# Sequence Changes at the Interface of a Three-Helix Minibinder for a DUF2577 Domain-Containing Protein

The target is a DUF2577 domain-containing protein from *Paenibacillus larvae*; the sequence shown may be one domain of it.

Target sequence: MLNIIKQAALGAVDTSNPVAILFGEINKTSPLEVNVDQRFTLTEDFLIVLDNERVLSVGDRIVLLRVQGGHSYVILGKVV

Starting binder, 70 residues: DPEIEKYIKMMEELVEKWENSGSEKAKSMVQVLAEGLLEVYDSPGYSKDEQIFLMKLIVEAAESLIKENQ

In silico complex, binder last:
Amino acid sequence: MLNIIKQAALGAVDTSNPVAILFGEINKTSPLEVNVDQRFTLTEDFLIVLDNERVLSVGDRIVLLRVQGGHSYVILGKVV
Amino acid sequence: DPEIEKYIKMMEELVEKWENSGSEKAKSMVQVLAEGLLEVYDSPGYSKDEQIFLMKLIVEAAESLIKENQ
């Protein structure tokens, strides 16, 4: 069952900047800017926004997935 | 938990679809999402409701990427 998922993940071993689930808050939407609770701010250059009916508003709390290496973060959705 | 197993199965199907597609860009993002799902699944720090919520978001992200790469 999980073997297929584990095989897909095998290319990502970076112990200094591993994949992580992070939480943040939308600071502004034009340009998109996110404050991460771990004391840093991400601008559009670091953010990957998925086009799936997501409406992001200032003050929304969001879930981020840090791409290995720490150079990109995927916005997964809003925290309810 | 059947809801957790539901999202695992959905992710497995999505991973197989992307591996068969041959797209290098999609394959890189599938690796990221698969790593995220495993992190949520294996982490002792999440409640069951938190796991279900996070796994749902990850699977929905994977579904969105497949749609965009069609």

## The site and the starting interface

The binding site combines a helix near the target's N-terminus, several β-strands and the loops between them. The helix offers Leu2, Ile4 and Ile5, together with the small residues Ala8, Ala9, Gly11 and Ala12. The strands add Ile21, Val63, Leu65, Val74, Leu76 and Gly77, and the loops add Val19, Leu50, Asp51 and Val67. Most of this surface is nonpolar, with charged groups such as Arg54 and Asp51 near its edge.

The starting binder meets it with three helices. In helix 1, Ile8, Met11 and Val15 lie against the target's helix, and Glu12 hydrogen-bonds to the backbone of Leu2. Helix 2 crosses the middle: Val32 covers Leu65 and Val67, Glu35 sits by Ala9 and Val19, and Leu37, Leu38 and Tyr41 contact the target's helix. Helix 3 places Leu54 and Leu57 on the strands, while Glu68 lies close to the like-charged Asp51.

Both the structures and the verdicts on binding below are computed predictions, not laboratory measurements. Each design is compared with its parent, the best design up to that point.

## Ala61Gln/Ser64Ala/Ile66Tyr

These three mutations fall in helix 3. In the parent, Ala61 makes slight contact with the target's Leu50 and Leu76, Ser64 lies at the margin of Asp51 and Asn52, and Ile66 has no steady target contact.

In terms of binding the target, Ala61Gln/Ser64Ala/Ile66Tyr presumably makes the binder superior to the parent, and the design becomes the new parent. Gln61 now rests firmly on Leu50 and Leu76, and Ala64 sits against Asp51, while Tyr66 still touches nothing steadily. Glu68 is no longer close to Asp51, and Met29 and Leu33 both gain contact with Leu50. The longer side chain at 61 probably covers more of the target, but the three mutations are not separated.

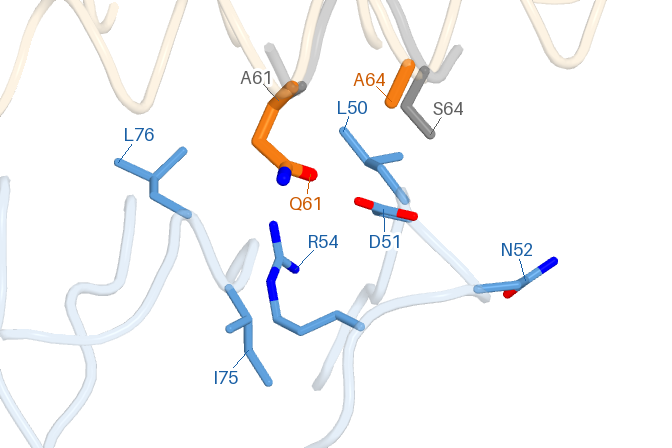
Close-up of Ala61Gln and Ser64Ala, with the old side chains in gray, the new ones in orange and the target's residues, including Leu50, Asp51 and Leu76, in blue. Throughout, dashed lines are the polar contacts of just the one model drawn; the text follows the consensus of the predictions, so the two can differ.

## Glu16Leu/Glu39Ala/Leu54Gln

Here one mutation falls in each helix. Glu16 lightly touches the target's Ile4, Glu39 grazes Val19, and Leu54 is well seated on Ile21 and Val63.

Of the two, the parent and the Glu16Leu/Glu39Ala/Leu54Gln variant, the better predicted binder is the parent, by a wide margin, and it is retained. The variant's placement on the target is too uncertain for its contacts to be read. Putting a polar amide where Leu54 meets nonpolar residues is a plausible cause, but the other two mutations may share the blame.

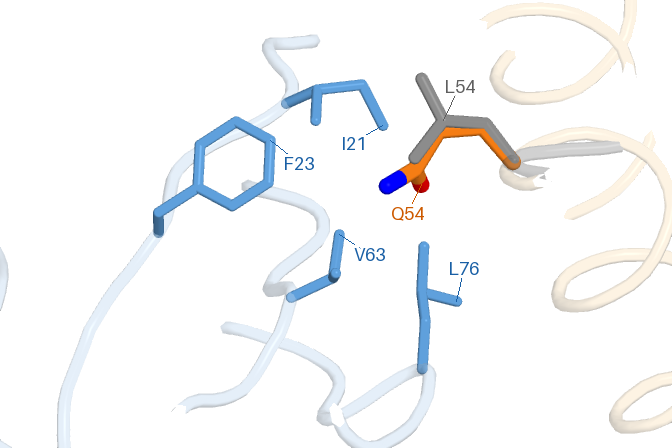
Close-up of Leu54Gln, with the variant laid onto the earlier design's pose, near the target's Ile21, Phe23, Val63 and Leu76.

## Val32Asn

Val32, in helix 2, lies against the target's Leu65 and Val67. This mutation exchanges a nonpolar side chain for a polar one of similar size.

With Val32Asn, the binder is predicted to bind the target about as before, and the parent is kept. Asn32 gives up Leu65 but holds Val67, reaches Val19 and hydrogen-bonds to the backbone of Gln68. That bond may offset the lost nonpolar contact, along with smaller losses elsewhere, such as Glu35 against Ala9.

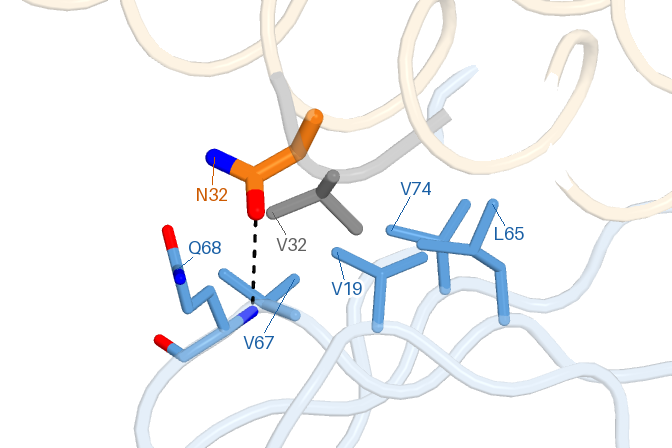
Close-up of Val32Asn with the target's Val19, Leu65, Val67, Gln68 and Val74.

## Glu35Ala

In the parent, Glu35 of helix 2 lies against the target's Ala9, Val19 and Gln68, and hydrogen-bonds with Gln68. The mutation removes both the charge and most of the side chain.

The predicted effect of Glu35Ala on binding is positive, and the design becomes the parent. Ala35 loses Gln68 but stays against Ala9 and Val19. In helix 1, Glu12 and Glu19 now touch Ile4, and in helix 2 Gln31 reaches Gly11; Met29, Leu33 and Tyr46 each lose a contact. A small nonpolar residue probably suits Ala9 and Val19 better than a carboxylate does, even at the cost of a hydrogen bond.

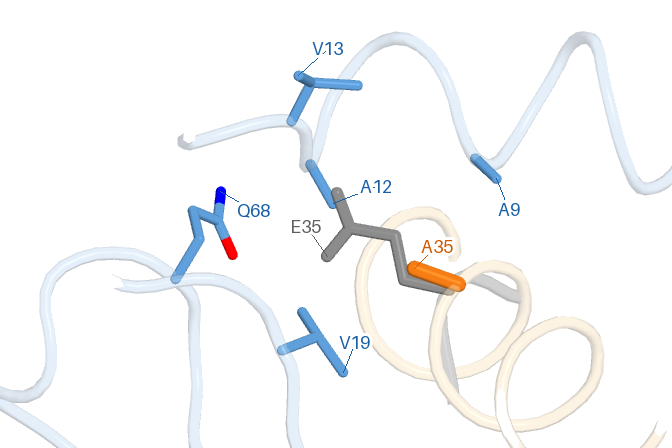
Close-up of Glu35Ala with the target's Ala9, Ala12, Val13, Val19 and Gln68.

## Val32Ile

Position 32 changes again, this time by a single added methylene group. The parent's Val32 still covers the target's Leu65 and Val67.

The verdict on Val32Ile is strongly reduced predicted binding, so the parent stays. Ile32 keeps both of its contacts, and Met29 and Leu33 even gain one each, with Ile48 and Leu50. On the other side, Glu12 loses its hydrogen bond to the backbone of Leu2, and Leu57 loses Leu76. The extra bulk may be poorly accommodated, though the contacts alone do not account for so large a drop.

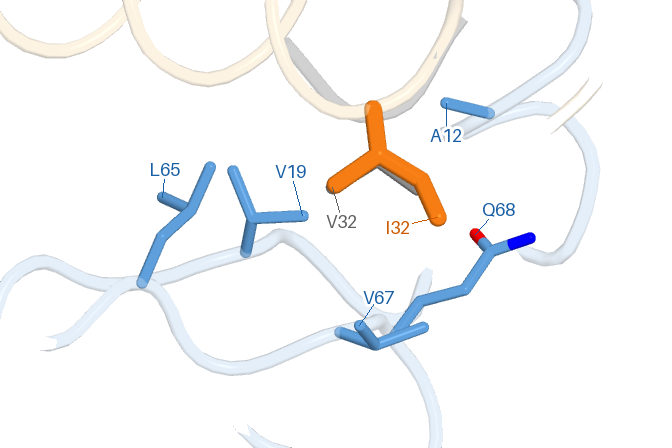
Close-up of Val32Ile with the target's Ala12, Val19, Leu65, Val67 and Gln68.

## Glu19Asp/Tyr41Phe

Glu19, in helix 1, lies against the target's Ile4; Tyr41, in helix 2, lies against Leu2. The first mutation shortens an acid, and the second removes a hydroxyl group.

In terms of binding the target, Glu19Asp/Tyr41Phe is predicted to leave the binder inferior to the parent, which is carried forward unchanged. Asp19 has no steady contact, whereas Phe41 still covers Leu2. Nearby, Val15 gains Ala8 and Glu12 loses Ile4. The shorter acid presumably cannot reach as far, but the lost hydroxyl could matter too, and the pair does not tell them apart.

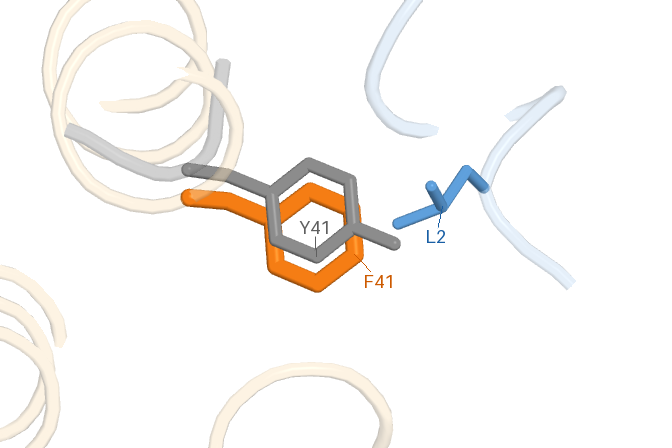
Close-up of Tyr41Phe with the target's Leu2.

## Leu57Glu

Leu57 sits in helix 3 against the target's Val63, Leu76 and Gly77. Glutamate would bring a negative charge to this nonpolar patch, with Arg54 nearby as a possible partner.

Of the two, the parent and the Leu57Glu variant, the parent is predicted to be much the better binder, and it remains in place. Glu57 does form a salt bridge with Arg54, but it keeps only Leu76 of its former contacts; Phe53 picks up Val63. The salt bridge probably does not repay the loss of nonpolar contact.

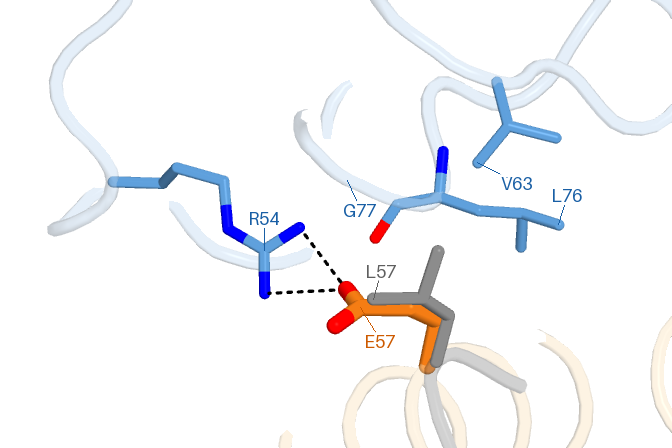
Close-up of Leu57Glu with the target's Arg54, Val63, Leu76 and Gly77.

## Trp18Ile

Trp18, in helix 1, has no steady contact with the target. The mutation replaces a large aromatic side chain with a smaller aliphatic one.

With Trp18Ile, the binder is predicted to bind the target more readily, and this design becomes the parent. Ile18 makes no steady contact either. Elsewhere, Met29 gains Ile48 and Ala64 gains Leu50, while Glu19 loses Ile4. Any benefit must therefore be indirect, and the contacts do not reveal its source.

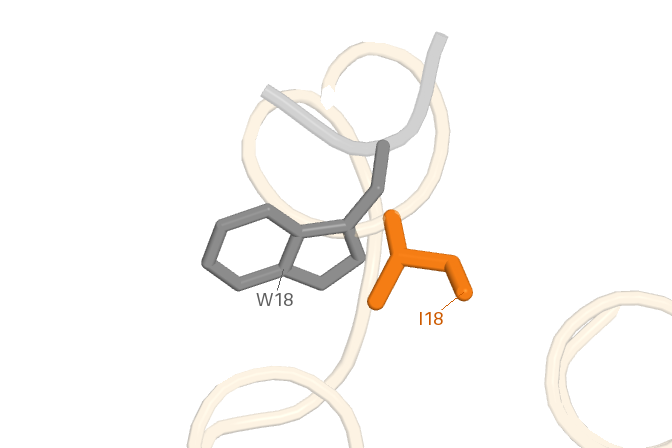
Close-up of Trp18Ile, where no target residue is close enough to be drawn.

## Met11Phe

Met11, in helix 1, lies against the target's Ile5. Phenylalanine is also nonpolar, but its ring is bulkier and more rigid.

The predicted effect of Met11Phe on binding is negative, and the parent is kept. Phe11 still covers Ile5, but contacts are lost around it: Glu12 no longer hydrogen-bonds to the backbone of Leu2, Met29 leaves Val74, and Gln31 leaves Gly11. The rigid ring may fit less easily here than methionine's flexible chain.

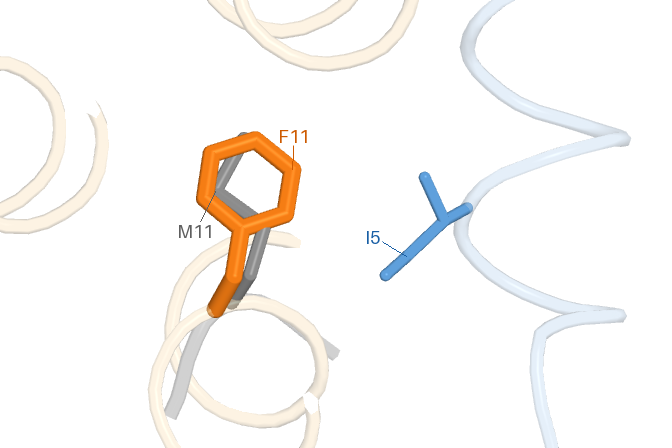
Close-up of Met11Phe with the target's Ile5.

## Gln31Phe/Gly45Glu/Glu68Gln

Gln31, in helix 2, lies against the target's Ala8 and Gly11. Gly45 is in a loop without steady target contact, and Glu68, in helix 3, only brushes Leu50.

The verdict on Gln31Phe/Gly45Glu/Glu68Gln is reduced predicted binding, and the parent stands. Phe31 keeps Ala8 but loses Gly11, Glu45 touches nothing steadily, and Gln68 hydrogen-bonds to the backbone of Leu50. Met29, Ala34 and Ala64 each lose a contact. A large ring may sit awkwardly over such small target residues, although the triple change cannot assign the fault.

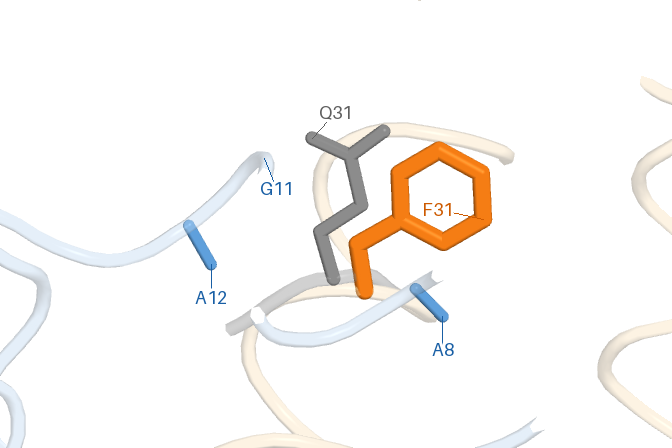
Close-up of Gln31Phe with the target's Ala8, Gly11 and Ala12.

## Val32Asn in the Ala35/Ile18 background

The asparagine mutation returns, now in a parent that carries Ala35 and Ile18. Val32 again lies against the target's Leu65 and Val67.

In terms of binding the target, Val32Asn is predicted to leave the binder on par with the parent, which is not replaced. Asn32 contacts Ala12, Val19 and Val67, and once more hydrogen-bonds to the backbone of Gln68 while giving up Leu65. The same exchange of nonpolar contact for a hydrogen bond seems to balance out in both backgrounds.

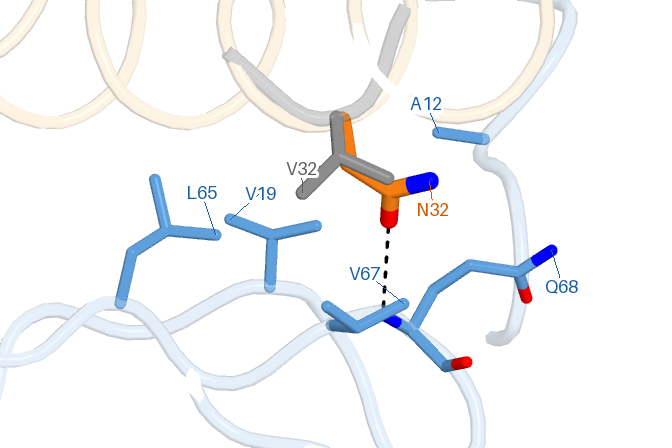
Close-up of Val32Asn in the later parent, with the target's Ala12, Val19, Leu65, Val67 and Gln68.

## Gln31Met/Phe53Ile

Gln31 lies against the target's Ala8 and Gly11. Phe53, in helix 3, makes light contact with Val63, Lys78, Val79 and Val80.

Of the two, the parent and the Gln31Met/Phe53Ile variant, the better predicted binder is clearly the parent, by a large margin, and it is retained. Met31 keeps only Ala8, and Ile53 has no steady contact. Ala34 also loses Ala9, and Leu57 loses both Leu76 and Gly77. The smaller Ile53 probably covers less of the strand edge, but the share due to each mutation is unknown.

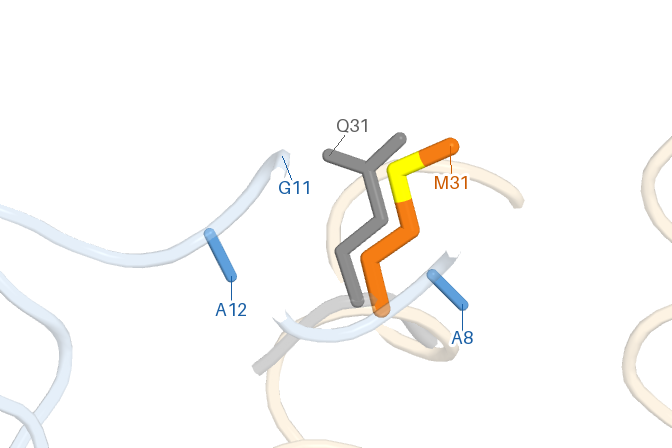
Close-up of Gln31Met with the target's Ala8, Gly11 and Ala12.

## Ala34Gly

Ala34, in helix 2, sits against the target's Ala8 and Ala9. The mutation removes its only side-chain carbon.

With Ala34Gly, the binder is predicted to bind the target about as before, and the parent is kept. Gly34 makes only faint contact with Ile5 and Ala9. The methyl group apparently contributes little to the predicted binding.

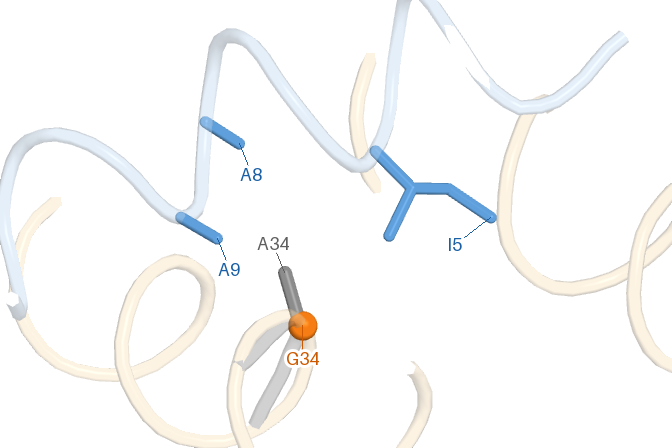
Close-up of Ala34Gly with the target's Ile5, Ala8 and Ala9.

## Ser21Leu/Glu39Ile

Neither Ser21, in helix 1, nor Glu39, in helix 2, has a steady contact with the target in the parent. Both mutations replace a polar residue with a nonpolar one.

The predicted effect of Ser21Leu/Glu39Ile on binding is positive, and the design becomes the parent. Ile39 now lies against Val19, while Leu21 remains without steady contact. Matching a nonpolar side chain to Val19 is a likely contribution, though Leu21 may also help indirectly.

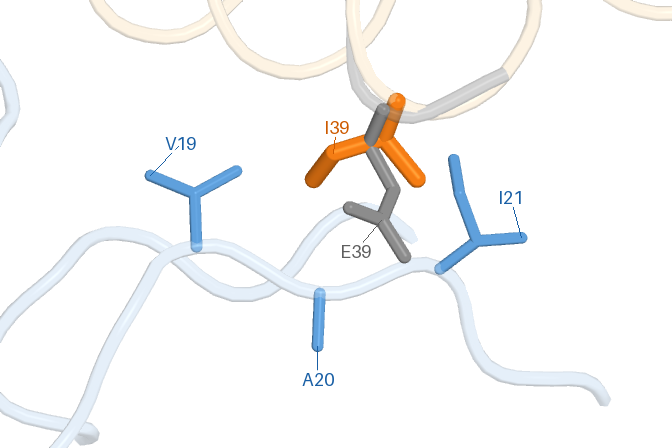
Close-up of Glu39Ile with the target's Val19, Ala20 and Ile21.

## Leu57Glu in the Leu21/Ile39 background

Glutamate is placed at position 57 again, in the newer parent. Leu57 still covers the target's Val63, Leu76 and Gly77.

The verdict on Leu57Glu is again reduced predicted binding, and the parent remains. Glu57 forms the salt bridge with Arg54 but loses all three nonpolar contacts, while Leu33 gains Leu50. As before, one charge pair seems a poor substitute for nonpolar coverage.

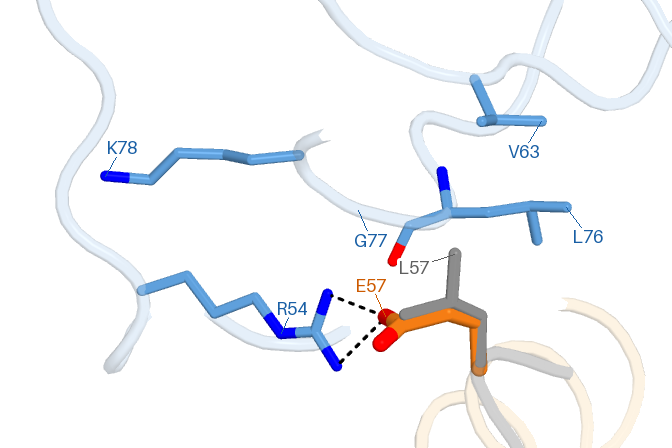
Close-up of Leu57Glu in the later parent, with the target's Arg54, Val63, Leu76, Gly77 and Lys78.

## Glu68Gln

Glu68, near the end of helix 3, only grazes the target's Leu50 and Asn52. The mutation removes its charge and keeps its length.

In terms of binding the target, Glu68Gln presumably makes the binder on par with the parent, which is kept. Gln68 hydrogen-bonds to the backbone of Leu50, and Ile8 gains Met1. A single polar contact at this margin probably adds little.

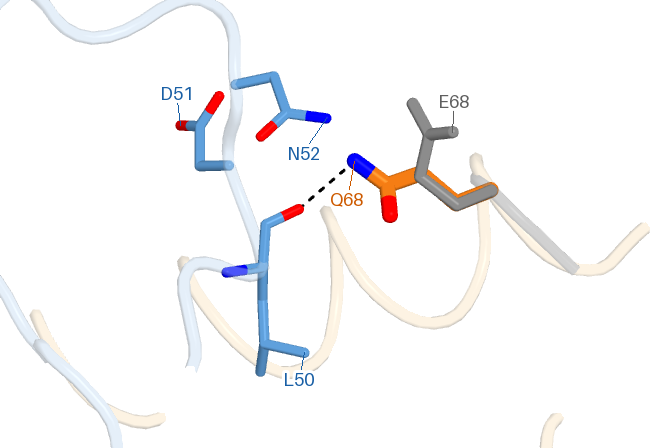
Close-up of Glu68Gln with the target's Leu50, Asp51 and Asn52.

## The best design

The best design overall is the Ser21Leu/Glu39Ile variant, which also carries Ala61Gln, Ser64Ala, Ile66Tyr, Glu35Ala and Trp18Ile. It is predicted to bind far better than the starting binder, through a confidently modelled interface.

Final binder sequence: DPEIEKYIKMMEELVEKIENLGSEKAKSMVQVLAAGLLIVYDSPGYSKDEQIFLMKLIVEQAEALYKENQ

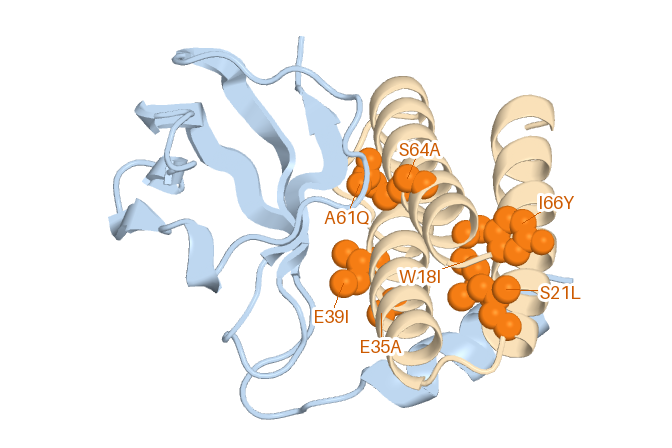
The whole final complex, with the target in pale blue, the binder in pale orange and the side chains that differ from the start shown as orange spheres.

## What this target wants from a binder

The predictions favor a mostly nonpolar interface fitted closely to the target's helix and strands. Position 57 gives the clearest lesson: leucine belongs against Val63, Leu76 and Gly77, and glutamate is unfavorable in both backgrounds despite its salt bridge with Arg54. Leucine at 54 probably plays a similar part, though its replacement was tested only alongside other mutations.

Position 32 needs a side chain of limited size. Valine and asparagine are predicted to perform alike, whereas the larger isoleucine is strongly disfavored. Position 35 favors small, uncharged alanine beside Ala9 and Val19, and isoleucine at 39 probably extends that nonpolar contact. At position 11, flexible methionine is preferred to phenylalanine against Ile5.

Other preferences are less certain. Glutamine at 31 appears to suit Ala8 and Gly11 better than phenylalanine or methionine, and glutamine at 61 appears to help cover Leu50 and Leu76, but these changes were all tested in combination. Positions 34 and 68 tolerate the single substitutions tried. Isoleucine at 18 is favored without touching the target, a reminder that contacts do not explain every gain. What the predictions advise against is charge in the nonpolar patch, added bulk where the fit is close, and trusting a new polar contact to repay lost nonpolar coverage.